Binding an exposed β-strand beside a helical surface poses a twofold chemical problem. The strand edge offers backbone groups that pair only with a partner in register, while the neighbouring side chains mix nonpolar surface with polar groups that are costly to remove from water. A putative secreted protein from Pseudomonadota presented such a site to an 80-residue minibinder. All structures and effects on binding described here were computed, and are plausible estimates rather than measurements.

The target sequence was: MTPVQVSPSFFISSQIAPEDVTALAEQGFVALINNRPDGEAPDQPDSMDIEAAARAAGLAYLHAPMCGAEISLADVERIHDLTEQATGKVLGFCRSGARSMLGWALARSEDLPADELIALARGAGHDLSQWRSVFDARYAAHG

The starting binder sequence was: MKEVTAEELIEKFKPYLDEDARKTFEKLKERNPKIALFYNEDGKINAIFIEDDKGKVLIMIDPDDTPKEIVEKIKNYVER

Predicted complex (target, then binder):
């Protein structure tokens, strides 16, 4: 697994396995955010098993699944709080990293302008330009 | 973005509400929700914010979504 860097402290990846967690801890990761609902694929590790591995390795763990067309803003707030409190690298993952990229960008839209978020996402291989109006509104409301 | 009332939302989608959808939108109205519509550069809705007593959600609207498909996405939130 190769995490893709988004910012100095935030990274995204495709699906990880419980066996990956020790290596992530050795790389300086202190928290994992799983944005994938359980049961999307037959061989997908359960969130619970990754959580157990994270706890054993001393990493914080958040399951904030993004299903269908809906994004829970309570979960976005949890992503924001975890990344704000983290003292090291944070990895967001889902099937491909795309939902993790969006969840983080929504969380950071409170304090980063839309142009910066879109540029960071593009550097990590994701196009978030369609979300500009949402990012702008959240920035204006909090900034 | 544009803040709308539940009544304004119902009126906006009225031609596309079958009996089942109409009942569901009335349930949403009864929750006294905060609703905002987000628009892309082409003037089409690309996200809907709903805050009610069940939570706060952002509903993603695809550029190809028909009004009936938007209605179904709103129904899915309300019926959860």
């Amino acid at each position: 697994m190769t995490p893709v860097q988004v910012s100095p402290s935030f990274f995204i990846s495709s699906q990880i396995a419980p066996e990956d967690v020790t290596a992530l801890a050795e790389q300086g990761f202190v928290a994992l955010i799983n944005n994938r609902p359980d049961g999307e694929a037959p061989d997908q590790p359960d969130s619970m098993d990754i959580e157990a591995a994270a706890r054993a390795a001393g990493l914080a763990y958040l399951h904030a699944p993004m299903c269908g067309a809906e994004i829970s803003l309570a979960d976005v707030e949890r992503i924001h709080d975890l990344t704000e409190q983290a003292t090291g690298k944070v990895l967001g993952f889902c099937r491909s990293g795309a939902r993790s990229m969006l969840g983080w960008a929504l969380a950071r839209s409170e304090d980063l302008p839309a142009d910066e978020l879109i540029a960071l996402a593009r550097g990590a291989g994701h196009d978030l330009s369609q979300w500009r109006s949402v990012f702008d509104a959240r920035y204006a409301a909090h900034g | 973005m544009k803040e709308v009332t539940a009544e304004e939302l119902i009126e906006k989608f009225k031609p596309y509400l079958d009996e089942d959808a109409r009942k569901t939108f009335e349930k949403l109205k009864e929750r006294n929700p905060k609703i905002a519509l987000f628009y892309n550069e082409d003037g089409k809705i690309n996200a809907i914010f709903i805050e009610d007593d069940k939570g706060k959600v952002l509903i993603m609207i695809d550029p190809d979504d028909t009004p009936k498909e938007i209605v179904e996405k709103i129904k899915n939130y309300v019926e959860r």

In the starting model, K56, L58 and M60 of the binder's third strand paired through their backbones with target L73, I71 and A69. Binder F38, Y39 and N46 met the target helix spanning Q130 to A137, and binder Y77 and R80 engaged target E70. A script chose the edits, all in the binder, and each candidate was compared with the parent sequence, meaning the best design up to that point.

With L58R and M60T, both in the third strand, the first candidate was predicted to bind far less tightly. L58 had rested against target W131 and V134, and M60 against target A69, I71 and W131, but the edited binder could not be placed reliably. A charge in these nonpolar surroundings was a plausible cause, although the two edits were not separated.

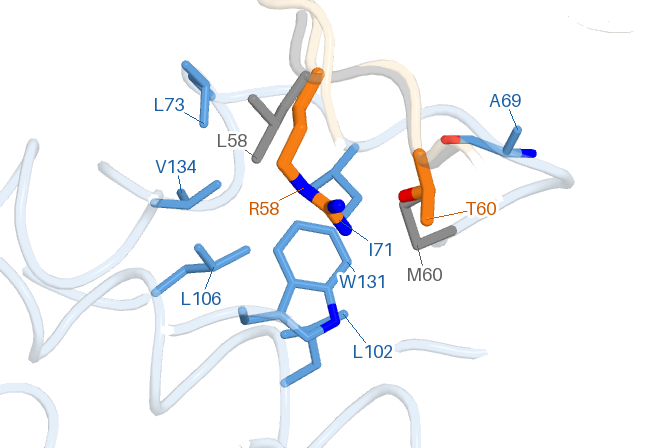
L58R and M60T are overlaid on the parent pose near target A69, I71, W131 and V134, with old side chains gray, new ones orange and target residues blue. Here and below, any dashes link polar atoms that lie close in one sampled model; some don't hold up in repeat predictions, and the text doesn't count them.

Carrying F38A in the first strand and R80Q at the C-terminus, the binder was expected to bind much worse than the parent sequence. No dependable complex emerged. Alanine lacked the ring that had covered target V134 and A137, and glutamine could not form the salt bridge to target E70, so either loss may have mattered.

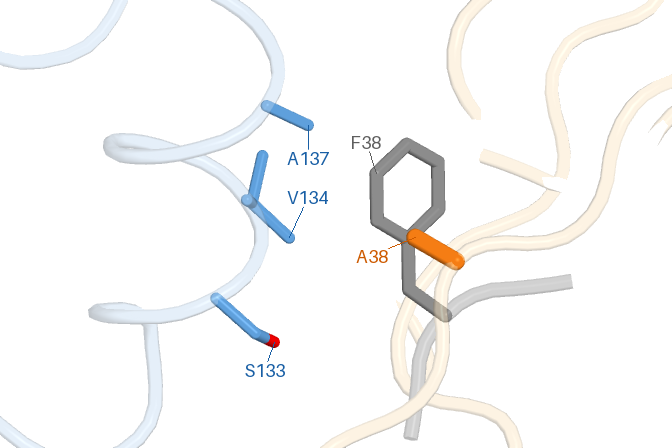
F38A is shown beside target S133, V134 and A137.

The sequence containing M60Y and the third-helix edit Y77N bound far more loosely in the prediction. Its position on the target was uncertain. A rigid ring may have fitted poorly where methionine had lain among target A69, I71 and W131, or asparagine may have been too small to replace tyrosine against target E70.

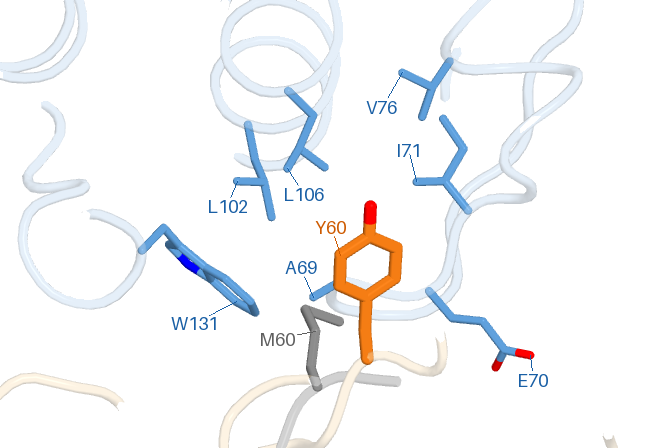
M60Y is shown with target A69, E70, I71 and W131.

With Y39F in the first strand, the binder was predicted to bind about as tightly, and the parent sequence was retained. Both residues hydrogen-bonded to target S133 through their own backbone, which probably explains why the tyrosine hydroxyl was dispensable.

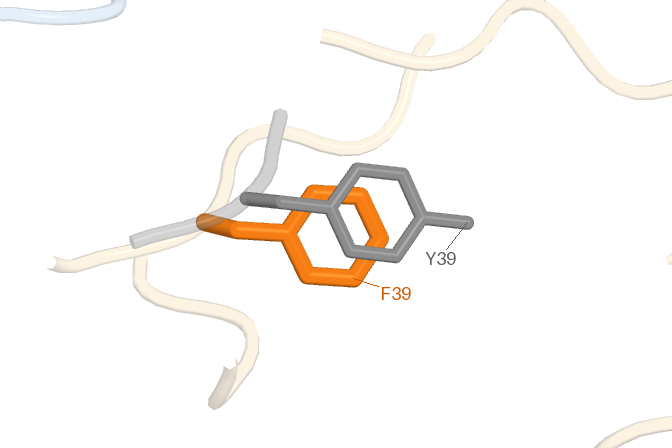
Y39F is shown with no target residue near enough to be drawn.

Carrying Y39M and the third-helix edit N76D, the binder was computed to bind worse than the parent sequence. Position 39 kept its backbone bond to target S133, binder N46 gained a bond to the same serine, and position 76 still only grazed target E70. These contacts did not explain the decline, though the new aspartate might have repelled that glutamate.

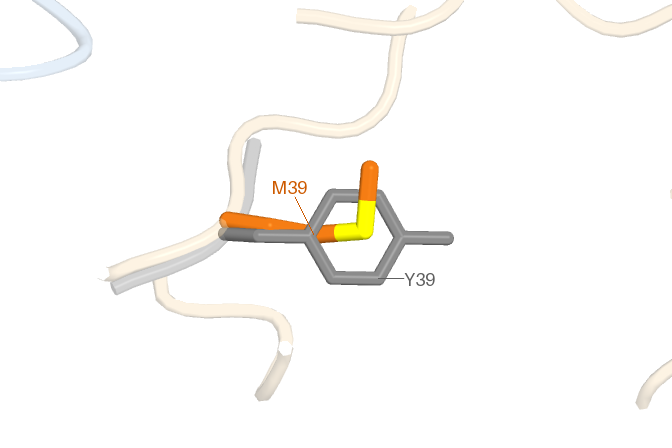
Y39M is shown without target residues, none being close enough.

The sequence containing F38W and the third-strand edit I59N was modelled as binding much more loosely. No trustworthy arrangement was found. Tryptophan may have been too large for the place phenylalanine had occupied on target V134 and A137. I59 had only brushed target A69 and E70, so any harm from asparagine might have arisen within the binder's own fold.

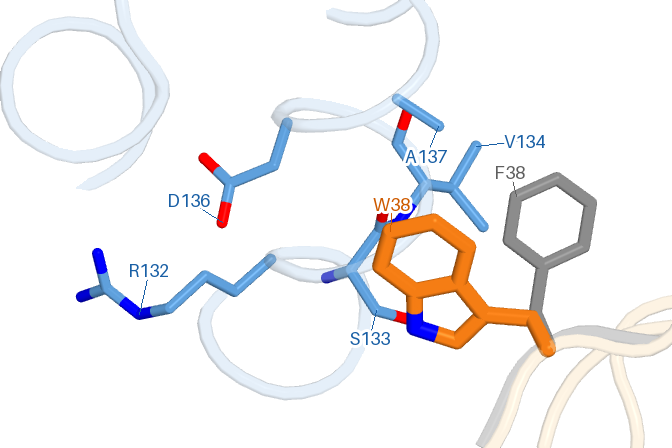
F38W is overlaid on the parent pose near target S133, V134 and A137.

With Y39A and R80F, predicted binding was far weaker. A39 preserved the backbone bond to target S133, whereas F80 lost the salt bridge to target E70 and found no lasting partner. Packing also shifted, with binder N46 gaining contact with target W131 as binder L58 lost it. The missing charge pair was a likely contributor, but was not tested alone.

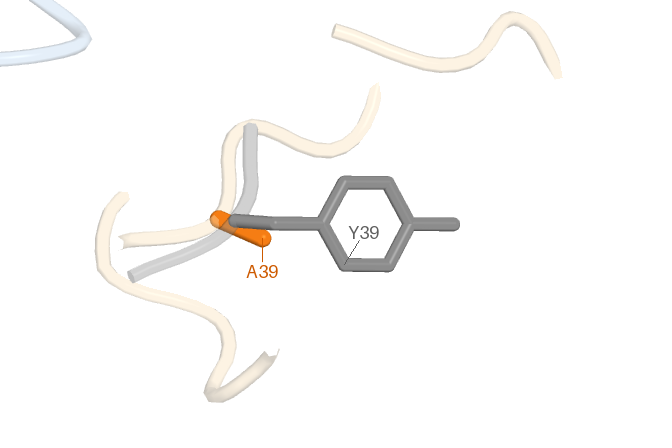
Y39A is shown with no target residue within drawing range.

Carrying K56W and M60W in the third strand, the binder was expected to bind far worse than the parent sequence. The original residues had paired with and packed against target L73 and A69, respectively, but the candidate had no well-defined placement. Two bulky indoles may have kept the strands too far apart to pair.

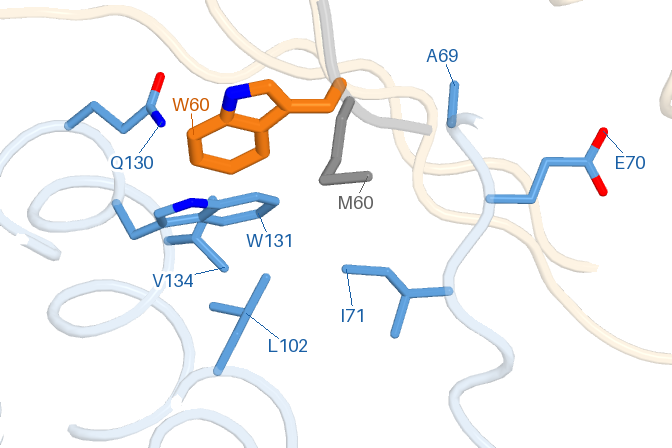
M60W is overlaid on the parent pose among target A69, I71, L102 and W131.

The sequence containing Y39H and L58N was predicted to bind far more loosely. Its contacts could not be assigned with confidence. Because position 39 had bonded through its backbone, suspicion fell mainly on the polar amide replacing leucine against target W131 and V134, although histidine could not be excluded.

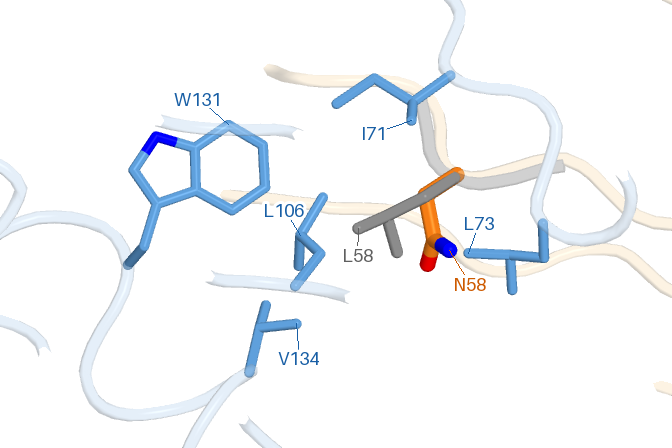
L58N is overlaid on the parent pose near target I71, L73, W131 and V134.

With F38K alone, the binder was computed to bind much less tightly. Lysine lay against target S133 instead of covering V134 and A137, and the adjacent binder residue Y39 lost its backbone bond to that serine. New contacts from binder M60 to target L102 and L106 did not compensate. This patch of helix therefore seemed to prefer a broad nonpolar partner to a flexible, charged one.

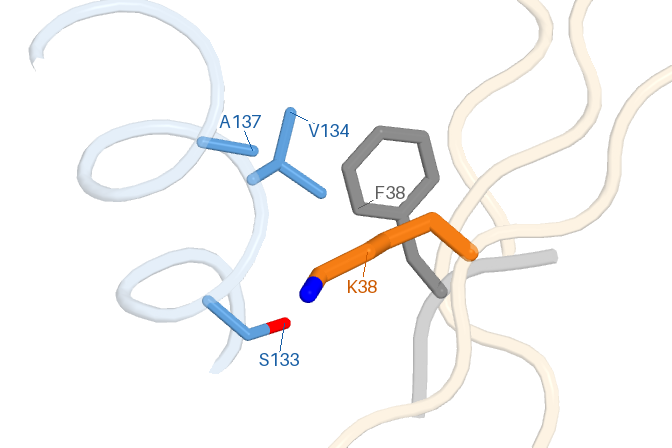
F38K is shown beside target S133, V134 and A137.

Carrying A47Q in the second strand, the binder had far poorer predicted binding than the parent sequence. Alanine had scarcely reached target V134, whereas glutamine packed against target L73 and hydrogen-bonded to target R138 in a different binding orientation. The original arrangement may have had no room for the longer side chain.

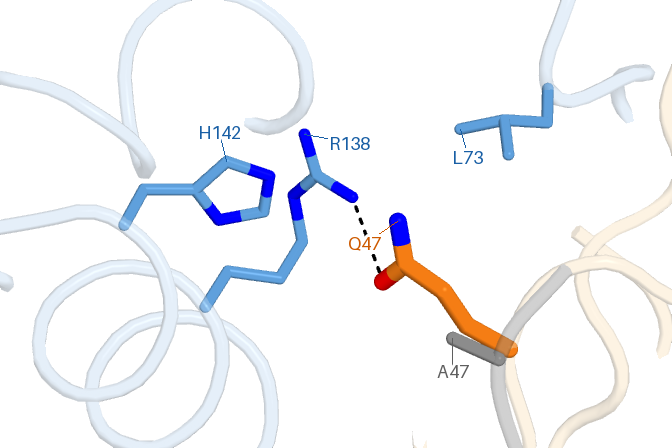
A47Q is shown near target L73, R138 and H142, with the parent binder overlaid on the candidate's pose.

The sequence containing L58D and Y77E was expected to bind much more loosely. No reliable complex was obtained. In the parent arrangement, one new carboxylate would have faced the nonpolar target residues W131 and V134, and the other the like charge of target E70, both presumably unfavourable.

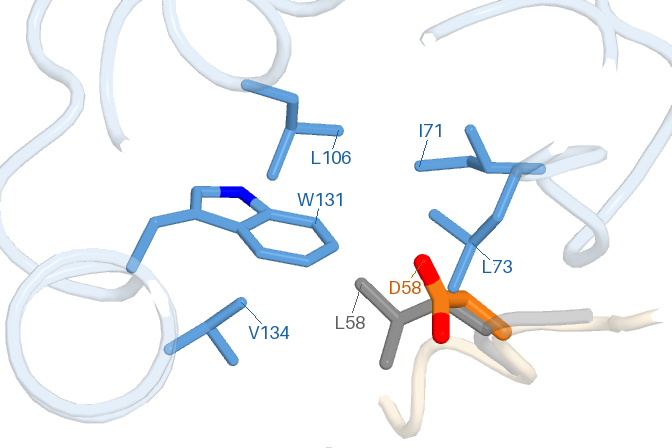
L58D is overlaid on the parent pose near target I71, L73, W131 and V134.

With K56Q, the binder was predicted to bind less tightly. Glutamine kept both the backbone pairing and the packing with target L73, so the local contacts did not account for the result. Farther away, binder L58 lost target W131 and binder M60 exchanged target I71 for L102, suggesting a shift in how the strand was seated.

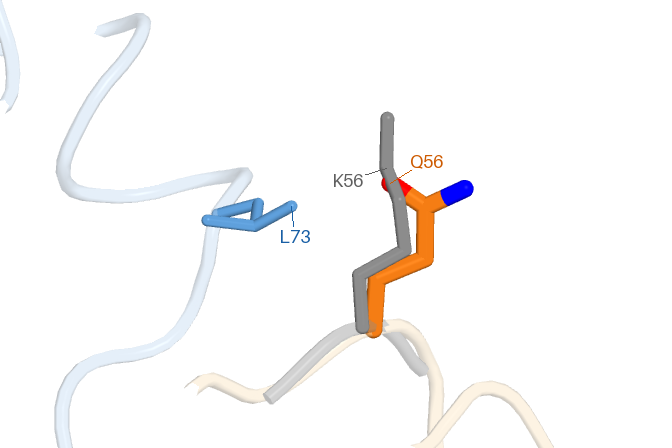
K56Q is shown beside target L73.

Carrying N46S in the second strand and E69V in the third helix, the binder was predicted to bind better, and this candidate became the parent sequence. Asparagine had hydrogen-bonded to the backbone of target Q130, while serine only skimmed target Q130 and S133. Binder position 69 had no persistent target contact before or after, and binder L58 moved from target W131 to L73. The contacts offered no clear explanation, and neither edit could be credited individually.

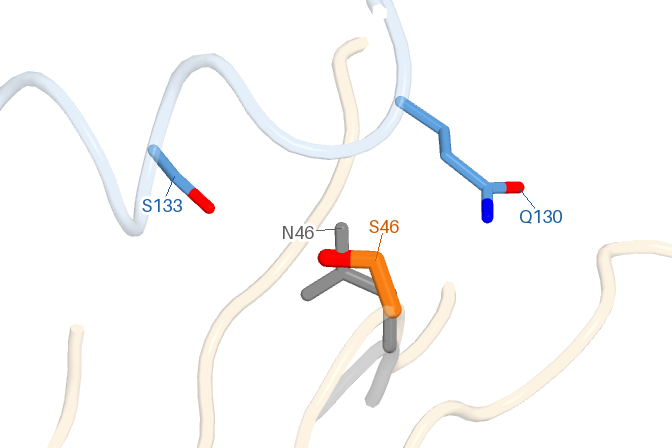
N46S is shown beside target Q130 and S133.

The sequence containing the further edit M60Q bound more tightly in the prediction and became the parent sequence in turn. Like methionine, glutamine paired with the backbone of target A69 and packed against target A69 and W131. In addition, binder N40 now touched and hydrogen-bonded to target Q130, and binder A47 met target W131. A side chain of similar reach with a polar tip may have suited this border between nonpolar and polar surface.

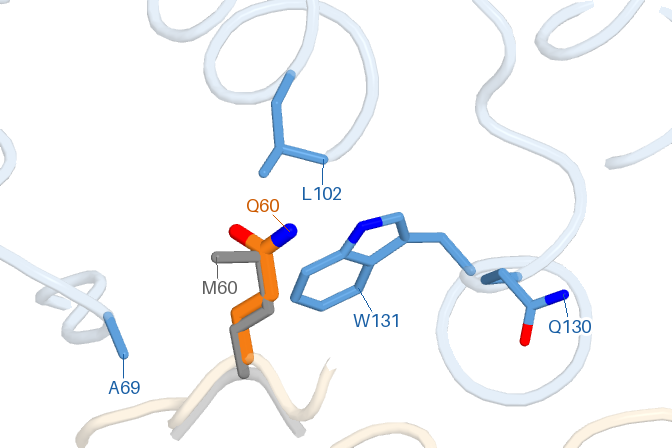
M60Q is shown among target A69, L102, Q130 and W131.

With the loop edit N40L and with K56E, predicted binding was essentially unchanged, and neither edit was kept. Leucine still lay against target Q130 but could not hydrogen-bond through its side chain, while the backbone of binder I61 gained a bond to that residue. Glutamate preserved the pairing and packing with target L73. A positive charge at position 56 thus seemed inessential, although the edits may have offset each other.

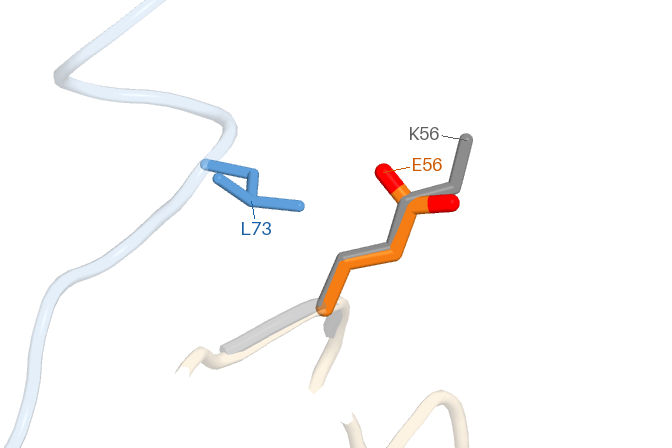
K56E is shown beside target L73.

Carrying K56T, the binder was computed to bind far worse than the parent sequence. Lysine had paired with and lain along target L73, but this candidate had no secure placement. Since glutamine and glutamate had both preserved those contacts, the short, β-branched threonine may have lacked the necessary reach or shape.

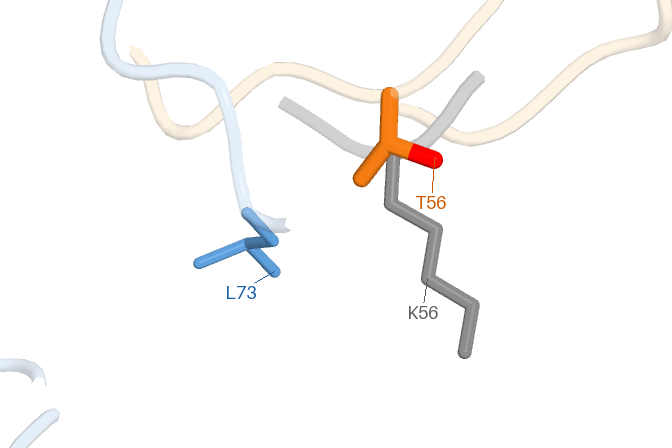
K56T is overlaid on the parent pose beside target L73.

The sequence containing the second-strand edit F49Y together with L58T was predicted to bind far more loosely. Its orientation on the target was unresolved. F49 had contacted target L73, and L58 had by now settled among target L73, L106 and V134. Each edit brought a hydroxyl to this nonpolar cluster, and threonine also filled less space, so either could have disrupted it.

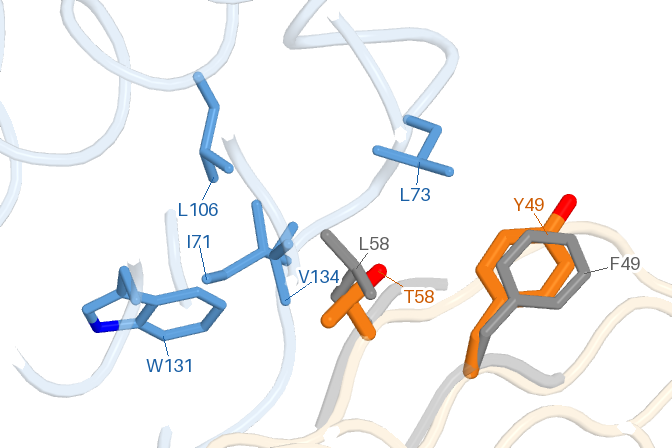
L58T and F49Y are overlaid on the parent pose near target I71, L73, L106 and V134.

With F49A and Q60N, the binder was expected to bind less tightly than the parent sequence. Alanine gave up the packing against target L73, whereas asparagine retained the contacts with target A69 and W131 and added a hydrogen bond to target Q130. Loss of the ring was the more evident liability, although a cost from shortening position 60 remained possible.

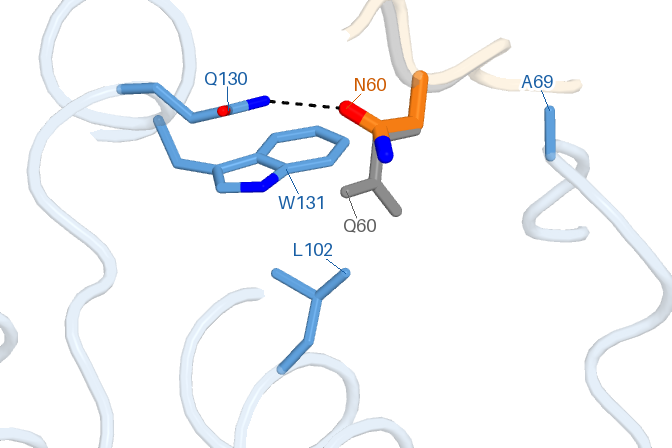
Q60N is shown among target A69, L102, Q130 and W131.

The best design overall carried N46S, E69V and M60Q. It was predicted to bind far better than the starting binder, and its interface was modelled with confidence.

Its sequence was: MKEVTAEELIEKFKPYLDEDARKTFEKLKERNPKIALFYNEDGKISAIFIEDDKGKVLIQIDPDDTPKVIVEKIKNYVER

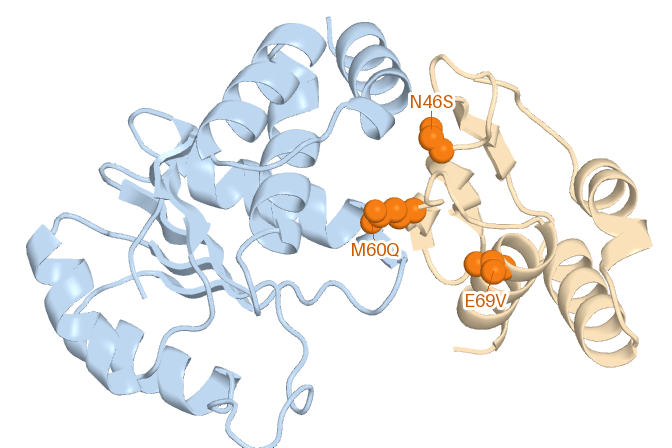
The final complex is shown with the target pale blue, the binder pale orange and the side chains that differ from the start as orange spheres.

Taken together, the predictions favoured a binder strand whose positions 56, 58 and 60 paired with the backbone of target L73, I71 and A69. Position 56 seemed to need a long side chain without β-branching, with lysine preferred to glutamine and strongly preferred to threonine. Position 58 was best left as leucine against target L73, L106 and V134, since every candidate with a polar or charged residue there fared far worse, albeit always with a second edit. At position 60, glutamine improved on methionine, while aromatic residues appeared only in much poorer double edits.

Around that strand, the models favoured phenylalanine at binder position 38 over target V134 and A137, another at position 49 against target L73, and a small residue at position 47 beside target W131. Polar binder residues N40 and S46 both hydrogen-bonded to target Q130 in the final model, and binder Y77 and R80 held target E70 through a backbone bond and a salt bridge, respectively. Binder position 39 reached target S133 through its backbone and accepted tyrosine or phenylalanine. The predictions argued against placing charge on the nonpolar patches, adding bulk where the two chains lay close, and removing the positive partner of target E70.